# A nanobody against bacterioferritin

Target, a bacterioferritin from Planctomycetota: MATSRNIDVLNQLLMLQRYSLPTYVEGVSPWSRAGDERAAATLAQMVAAQKAMAARIAELIIERDGRIAKGGFPMEFTDLNMLSLEYLVRESIELQRPVIAEIEGCIERLRGDAEARHLAEELLGQEKGHLENLEETTKVLV

Starting nanobody: QVQLVESGGGLVQPGRSLRLSCAASGYDLRFAVVAWYRQAPGKQRELVASIFLTSIIKYADSVKGRFTISRDNGKNTVYLQMNSLKPEDTAVYYCNVFGTDYWGQGTQVTVSS

Here is the predicted structure of the unmutated complex.
């Protein structure tokens, strides 16, 4: 039955976008090592895309008269030592896999909600593209 | 008023299992980072496991493969399934909402012959 506003599922997707590892690192550390311009550009693109998607998800929640949930960055981000772009790219790849799994679970919960499912499927494609780009970046890192 | 209540502790023999629960009232755990900590007598409190959403999970190395954290959003509850318990797992276990002062009172786990 498609009577649910699916605010909980949309908030789950929103938390994945607002509180990503690249967004955390952008907020707390500058990049200072002799870095790979491609790796830095990939991460910056990822941050920009995640912020744009977060805005779209939040707008849908508001249009449905829902509340934006309070979230935060996962604890494992605070334990990371962000010494290099190479290290961050590798950590982002590992964290991207459970993020993708989370989105896939949300899509299944949205089977009766074409509008939200479409947005979630677009998000899934975006995050899979991010994983591919991060993996390509590791092929050129020394 | 926010309350976190741990339960499920007890005295068990090595190799056995326990399931801890952290139930919240007055706070929505669905989108929070929830962590289990433990503290043995004379030792510092240490992280055991944390969960964000459904699949973004961290475990201490000493429990990896033996403990599983999960949540039931319908019951506003986070669980810690503890398998293959060892004497060194003996501690008071606490749940916490990361980034807040919200802690439970703790539940004792004792693993002893």
């Amino acid at each position: 039955m498609a009577t649910s506003r699916n605010i909980d599922v949309l908030n789950q997707l929103l938390m994945l976008q607002r509180y990503s590892l690249p967004t955390y690192v952008e907020g707390v550390s500058p990049w200072s090592r002799a870095g790979d311009e491609r790796a830095a550009a990939t991460l910056a693109q990822m941050v920009a895309a995640q912020k744009a998607m977060a805005a779209r998800i939040a707008e849908l929640i508001i249009e449905r008269d829902g509340r934006i949930a309070k979230g935060g960055f996962p604890m494992e981000f605070t334990d990371l030592n962000m010494l290099s772009l190479e290290y961050l790219v590798r950590e982002s790849i590992e964290l991207q896999r459970p993020v993708i799994a989370e989105i896939e679970g949300c899509i299944e919960r949205l089977r009766g909600d074409a509008e939200a499912r479409h947005l979630a499927e677009e998000l899934l494609g975006q995050e899979k593209g991010h994983l591919e780009n991060l993996e390509e970046t590791t092929k050129v890192l020394v | 008023q926010v309350q976190l209540v741990e339960s499920g502790g007890g005295l068990v023999q090595p190799g056995r299992s326990l399931r801890l629960s952290c139930a919240a009232s007055g706070y929505d755990l669905r989108f929070a980072v929830v962590a289990w900590y433990r503290q043995a007598p004379g030792k510092q409190r240490e992280l055991v496991a944390s969960i964000f959403l459904t699949s973004i999970i961290k475990y201490a190395d000493s429990v990896k493969g033996r403990f599983t954290i999960s949540r039931d959003n319908g019951k506003n509850t986070v669980y810690l399934q503890m398998n293959s318990l060892k004497p060194e797992d003996t501690a008071v276990y606490y749940c916490n909402v990361f980034g807040t002062d919200y802690w439970g009172q703790g539940t004792q786990v004792t693993v002893s012959s």

The site combines helical surface, including the target's Asp8, Gln12, Met15, Leu16 and Glu102, with a loop from Ala69 to Pro74 and the adjoining Met75 and Glu76. Residues are numbered sequentially along each chain, not by an antibody scheme. All structures and binding effects here are computed and would still need testing in the laboratory.

Mutations are always in the binder. Each design is built from and compared with the working design, the best so far, which stays in place unless mutations are carried forward.

## The CDR loops across the site

Q: What does Arg30Val/Leu53Phe/Ile56Phe do to binding?

A: It greatly weakens predicted binding. In the starting binder, Arg30 forms a salt bridge with the target's Asp8, Leu53 rests against its Gln12, Met15, Leu16 and Glu102, and Ile56 meets its Pro74. The variant cannot be placed reliably, so its contacts are unknown. Valine cannot form the salt bridge, and the aromatic rings may crowd the site.

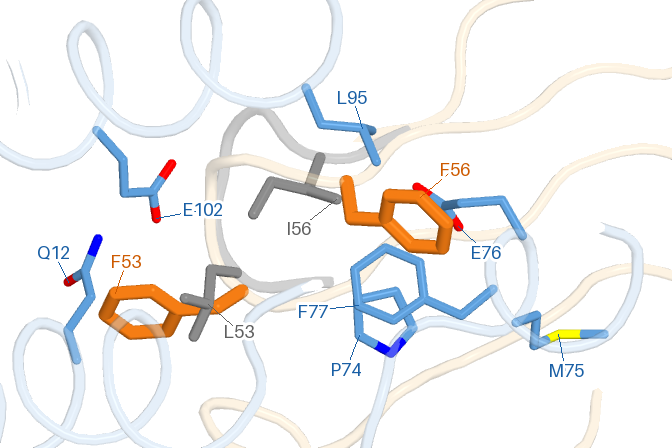
Leu53Phe/Ile56Phe on the earlier pose, with old side chains gray, new ones orange, and target residues including Gln12, Pro74 and Glu102 blue. Only one of the repeated predictions is pictured each time, with dashes for its possible hydrogen bonds; the text goes by what most predictions agree on, which may be fewer bonds.

Q: Suppose someone swapped in Ser55Thr/Lys58Glu/Phe98Asn. Would that be an upgrade for binding?

A: No, a predicted downgrade, with an uncertain pose. The binder's Ser55 hydrogen-bonds to the target's Glu102 and Pro98 backbone, while Phe98 lies against the target's Met75. Lys58 sits by the target's Glu76 and pairs with its Asp79, so glutamate there may be repelled.

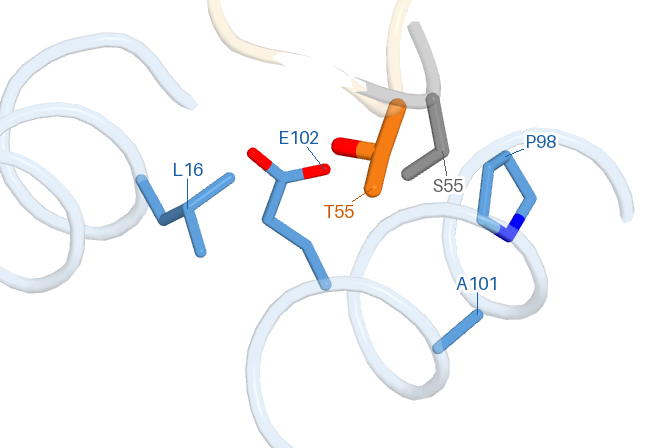
Ser55Thr on the earlier pose, near target Pro98, Ala101 and Glu102.

Q: Is Ser50Leu/Ser55Gly/Ile56Glu expected to be affinity-enhancing or affinity-reducing?

A: Expected to be strongly reducing. No dependable pose emerges. Leucine adds bulk where the binder's Ser50 meets the target's Met75, and glycine removes the hydroxyl of Ser55. Glutamate puts a charge where Ile56 made a nonpolar contact with the target's Pro74. Any of these could contribute.

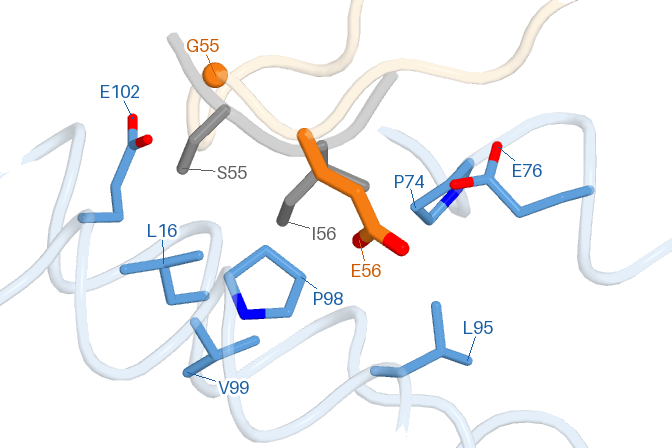
Ile56Glu/Ser55Gly on the earlier pose, near target Pro74, Pro98 and Glu102.

Q: Verdict on Arg30His/Phe31Asn/Phe52Trp?

A: Predicted to be detrimental. The binder's Phe31 covers the target's Asp8, Asn11, Gln12, Met15 and Ala69, and Phe52 contacts its Met15, Tyr19 and Pro74. The new arrangement is unresolved. Asparagine probably covers less, tryptophan needs more room, and histidine is a poor substitute in Arg30's salt bridge.

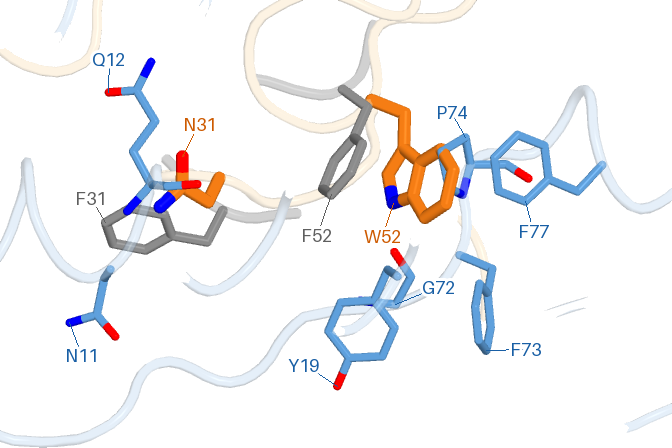
Phe31Asn/Phe52Trp on the earlier pose, near target Asn11, Gln12, Tyr19 and Pro74.

Q: Is it true that Phe31Lys/Ser50Thr/Phe98Ala would leave binding to the target unaffected?

A: No, predicted binding would drop sharply, and no convincing pose is found. Lysine replaces the broad ring of the binder's Phe31 with a flexible, charged chain, a plausible cost. The other mutations both alter contacts with the target's Met75, so the causes cannot be separated.

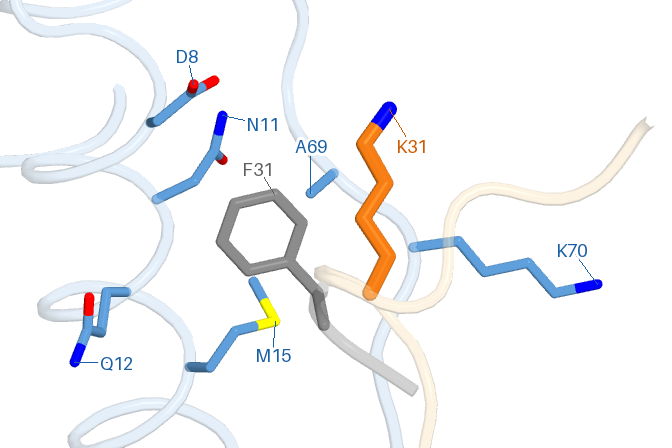
Phe31Lys on the earlier pose, near target Asp8, Gln12, Met15 and Ala69.

## Around the target's Met75 and Glu76

Q: Determine whether binding rises after Ile57Arg/Lys58His/Phe98Gln.

A: Yes, it is predicted to rise, and all three mutations are carried forward. The binder's Gln98 keeps phenylalanine's contact with the target's Met75 and adds a hydrogen bond to its backbone. Ser50 gains a hydrogen bond to the target's Glu76. These bonds may outweigh the losses: His58 still touches Glu76 but lacks the salt bridge to Asp79, the binder's Ala35 and Leu47 leave Met75, and Ser55 releases the target's Pro98. The binder's position 57, which only grazed Glu76, now has no lasting contact.

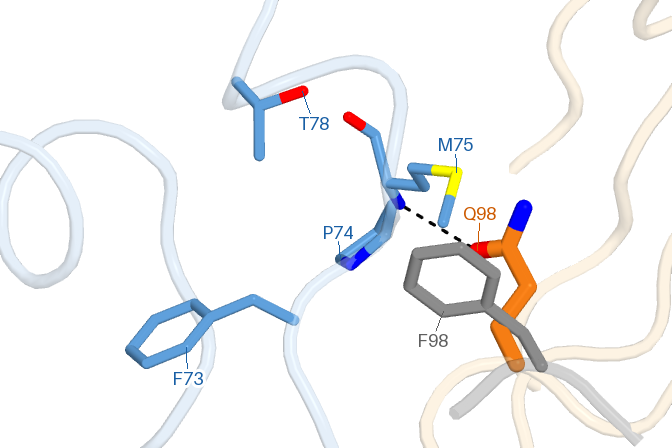
Phe98Gln near target Phe73, Pro74 and Met75.

Q: What does Val33Phe/Ser50Ala/Leu53Arg do to binding?

A: It weakens predicted binding considerably, leaving the pose in doubt. Alanine cannot make the side-chain hydrogen bond from the binder's Ser50 to the target's Glu76. Phenylalanine enlarges Val33 beside the target's Pro74, and arginine brings charge to Leu53's largely nonpolar contact with its Gln12, Met15 and Leu16.

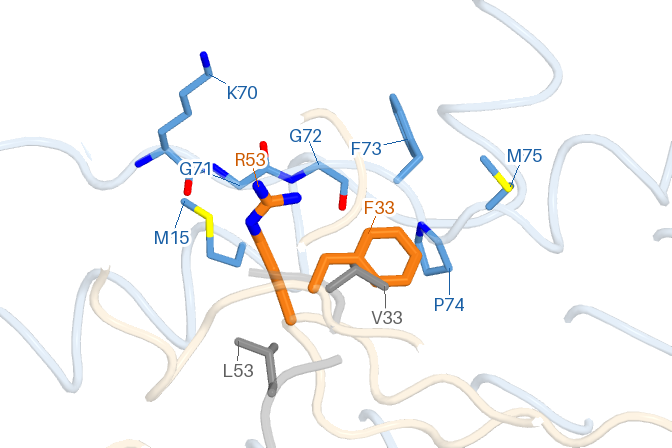
Leu53Arg/Val33Phe on the earlier pose, near target Met15, Gly72 and Pro74.

Q: Suppose someone swapped in Arg57Ile/His58Lys/Gln98Asp. Would that be an upgrade for binding?

A: Yes, a predicted upgrade, and this becomes the working design. The binder's Asp98 trades glutamine's contacts with the target's Met75 for a place against its Gly71 and Gly72. Glycines leave the backbone accessible, which may suit a short polar side chain. Ile57 makes no lasting contact, and Lys58 only brushes the target's Glu76.

Elsewhere, the binder's Tyr27, Tyr37 and Leu47 gain contacts with the target's Lys70, Met75 and Glu76, respectively. Its Phe31 and Leu53 leave the target's Met15, and Phe52 leaves Tyr19. Because positions 57 and 58 have reverted, Phe98Asp alone accounts for the predicted gain over the start.

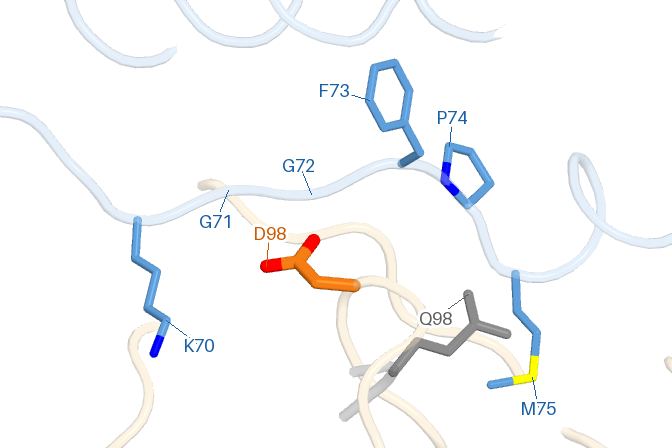
Gln98Asp near target Gly71, Gly72 and Met75.

Q: Is Lys58Asp/Asp98Thr expected to be affinity-enhancing or affinity-reducing?

A: Expected to be markedly reducing. The binder adopts a different pose, in which Asp58 forms a salt bridge with the target's Arg109. Thr98 has no persistent contact, whereas aspartate lay against the target's Gly71 and Gly72. A new salt bridge need not mean a better interface.

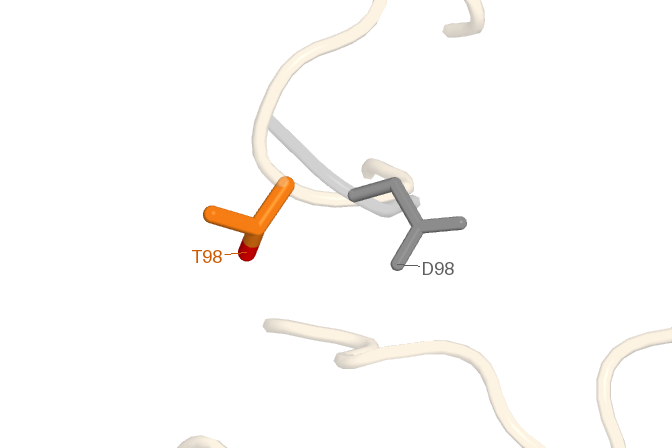
Asp98Thr, with the old binder laid onto the new pose and no target residue close enough to draw.

## The target's glycine loop and helices

Q: Verdict on Val33His/Ser55His?

A: Predicted to be beneficial, and both mutations are kept. The binder's His33 preserves valine's contact with the target's Pro74 and adds a hydrogen bond to the Gly72 backbone. His55 retains the backbone hydrogen bond to the target's Glu102 and rests against that residue, replacing serine's side-chain bond. Better anchoring of the target's loop is a plausible explanation, although neither histidine is tested alone.

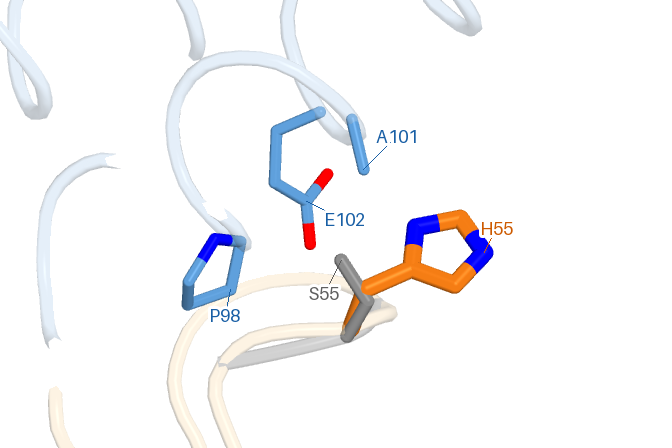
Ser55His near target Pro98, Ala101 and Glu102.

Q: Is it true that Arg30Thr/His33Tyr/Leu53Thr would leave binding to the target unaffected?

A: No, predicted binding would drop steeply. The binder's Thr30 exchanges the salt bridge to the target's Asp8 for a backbone hydrogen bond to Gln12. Tyr33 still touches the target's Pro74 but loses the bond to Gly72. Thr53 hydrogen-bonds to the target's Glu102 but gives up Leu16. The new bonds, and an added contact from the binder's Phe52 to Gln12, apparently do not compensate.

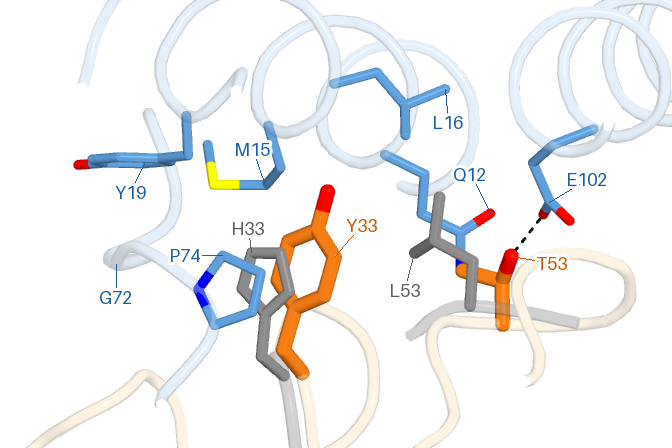
His33Tyr/Leu53Thr near target Gln12, Leu16, Gly72, Pro74 and Glu102.

Q: Determine whether binding rises after His33Val/Thr54Asp/Asp98Gly.

A: No, it is predicted to fall a long way, with no reliable pose. In the working design, both His33 and Asp98 hydrogen-bond to the target's Gly72 backbone, and these mutations remove both polar side chains. Aspartate at the binder's position 54 may also repel the target's Glu102, which Thr54 binds through its backbone.

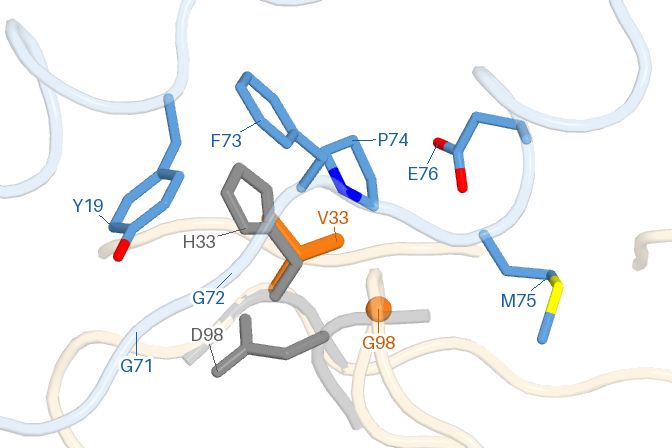
Asp98Gly/His33Val on the earlier pose, near target Gly71, Gly72 and Pro74.

Q: What does Tyr27Trp/Leu53Gln/Asp98Ile do to binding?

A: It substantially weakens predicted binding, and the variant's placement is unclear. Isoleucine's side chain cannot replace the hydrogen bond from the binder's Asp98 to the target's Gly72. Glutamine may suit the target's Leu16 less well than leucine does, and tryptophan enlarges the ring beside its Lys70.

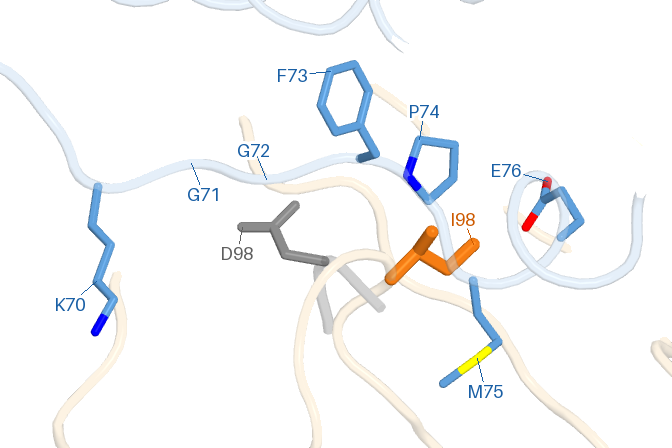
Asp98Ile on the earlier pose, near target Gly71, Gly72 and Phe73.

Q: Suppose someone swapped in Arg30Gly/Phe31Ala/Leu53Asn. Would that be an upgrade for binding?

A: No, a major predicted downgrade. The binder's Gly30 makes a backbone hydrogen bond to the target's Gln12 in place of the salt bridge to Asp8. Ala31 touches only Gln12, giving up the target's Asp8, Asn11 and Ala69, and Asn53 loses its Leu16. The pose shifts, and the binder's His55 no longer leans on Glu102. The smaller or more polar side chains probably leave the helical surface poorly covered.

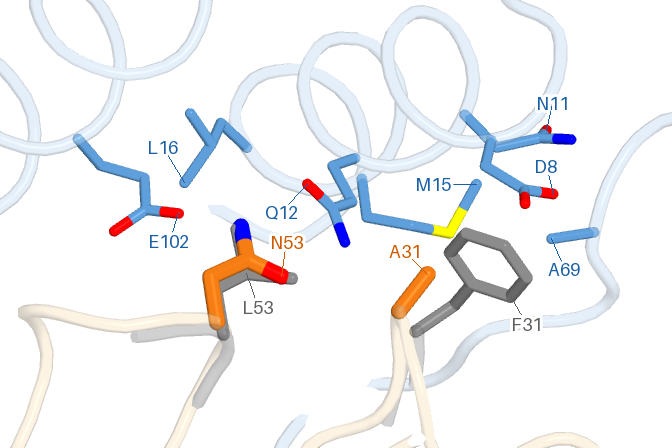
Phe31Ala/Leu53Asn near target Asp8, Asn11, Gln12, Leu16 and Ala69.

Q: Is Tyr27Trp/Phe31Val/Asp98Gln expected to be affinity-enhancing or affinity-reducing?

A: Expected to be heavily reducing. With no trustworthy pose, the explanation is tentative. Valine is hydrophobic but probably too small to span the target from Asp8 to Ala69 as the binder's Phe31 does. Gln98 featured in an earlier improvement, but here it displaces the aspartate that holds the target's Gly72. The effect of tryptophan beside the target's Lys70 remains unknown.

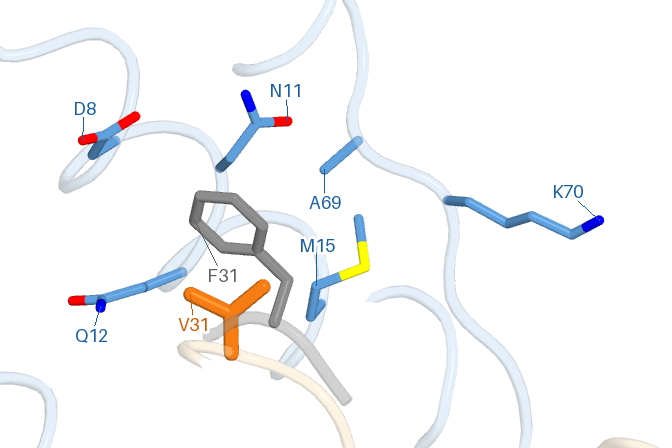
Phe31Val on the earlier pose, near target Asp8, Asn11, Gln12 and Ala69.

Q: Verdict on Arg30Gln/His33Pro/Asp98Arg?

A: Predicted to be detrimental. The binder's Arg98 forms salt bridges with the target's Glu76 and Asp79 and a hydrogen bond to its Pro74 backbone. Pro33 lies along the target's Gly72, Phe73 and Pro74, but neither new residue hydrogen-bonds to Gly72. Gln30 bonds to the target's Gln12 instead of pairing with Asp8.

The binder's Phe31 gains the target's Met15, and Phe52 trades Leu16 for Pro74, while Tyr37 and Leu47 lose Met75 and Glu76. The new charge pairs seem not to repay these losses.

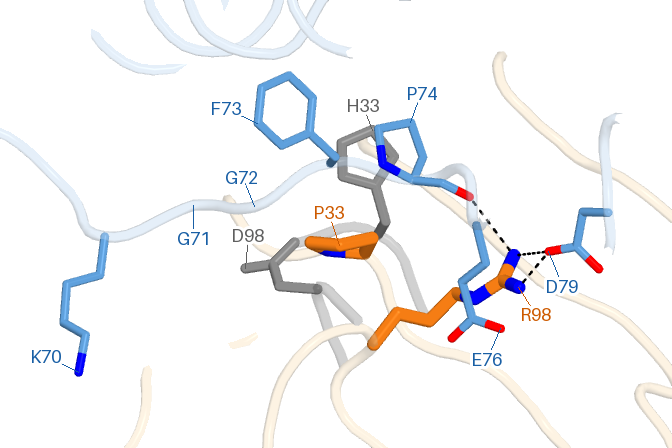
Asp98Arg/His33Pro near target Gly72, Pro74, Glu76 and Asp79.

Q: Is it true that His33Val/Leu53Lys/Asn96Phe would leave binding to the target unaffected?

A: No, predicted binding would drop severely, and no credible pose results. Valine served at the binder's position 33 earlier, though it lacks histidine's bond to the target's Gly72. Lysine brings charge beside the target's Leu16, and phenylalanine may crowd the spot where the binder's Asn96 meets the target's Met75.

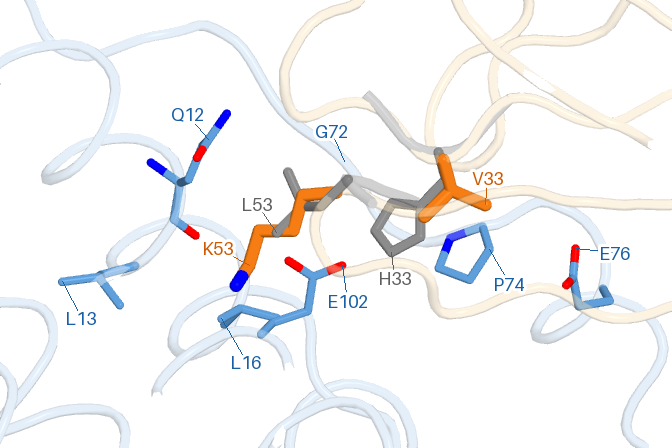
Leu53Lys/His33Val on the earlier pose, near target Leu16, Gly72, Pro74 and Glu102.

## The whole interface

The best design overall carries Val33His/Ser55His/Phe98Asp relative to the start. It is predicted to bind far better, and its interface is modelled with confidence.

Final nanobody: QVQLVESGGGLVQPGRSLRLSCAASGYDLRFAHVAWYRQAPGKQRELVASIFLTHIIKYADSVKGRFTISRDNGKNTVYLQMNSLKPEDTAVYYCNVDGTDYWGQGTQVTVSS

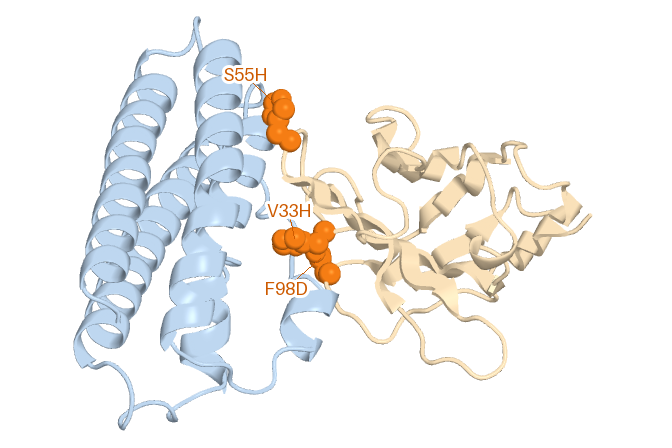
The final complex, with the target pale blue, the binder pale orange and side chains that differ from the start as orange spheres.

Along the target's glycine loop, the predictions favor polar groups that reach the backbone. The binder's Asp98 and His33 both hydrogen-bond to Gly72, and its Gly99 makes a backbone-to-backbone bond with Phe73. Nearby, the binder's Tyr37, Asn96 and Trp103 contact the target's Met75, and the small hydroxyl side chain of Ser50 bonds to Glu76.

On the helices, they favor a positive Arg30 opposite the target's Asp8, an aromatic Phe31 over its Asn11 and Gln12, and hydrophobic Phe52 and Leu53 against its Met15 and Leu16 patch. The binder's Thr54 and His55 hold the target's Glu102 through their backbones, with nonpolar Ile56 alongside.

The predictions argue against shrinking the binder's Phe31, making Leu53 polar, charged or aromatic, and trading the bonds to the target's Asp8 or Gly72 for salt bridges elsewhere. Only Phe98Asp is isolated as a single change, so the other preferences are inferences from mutations made together.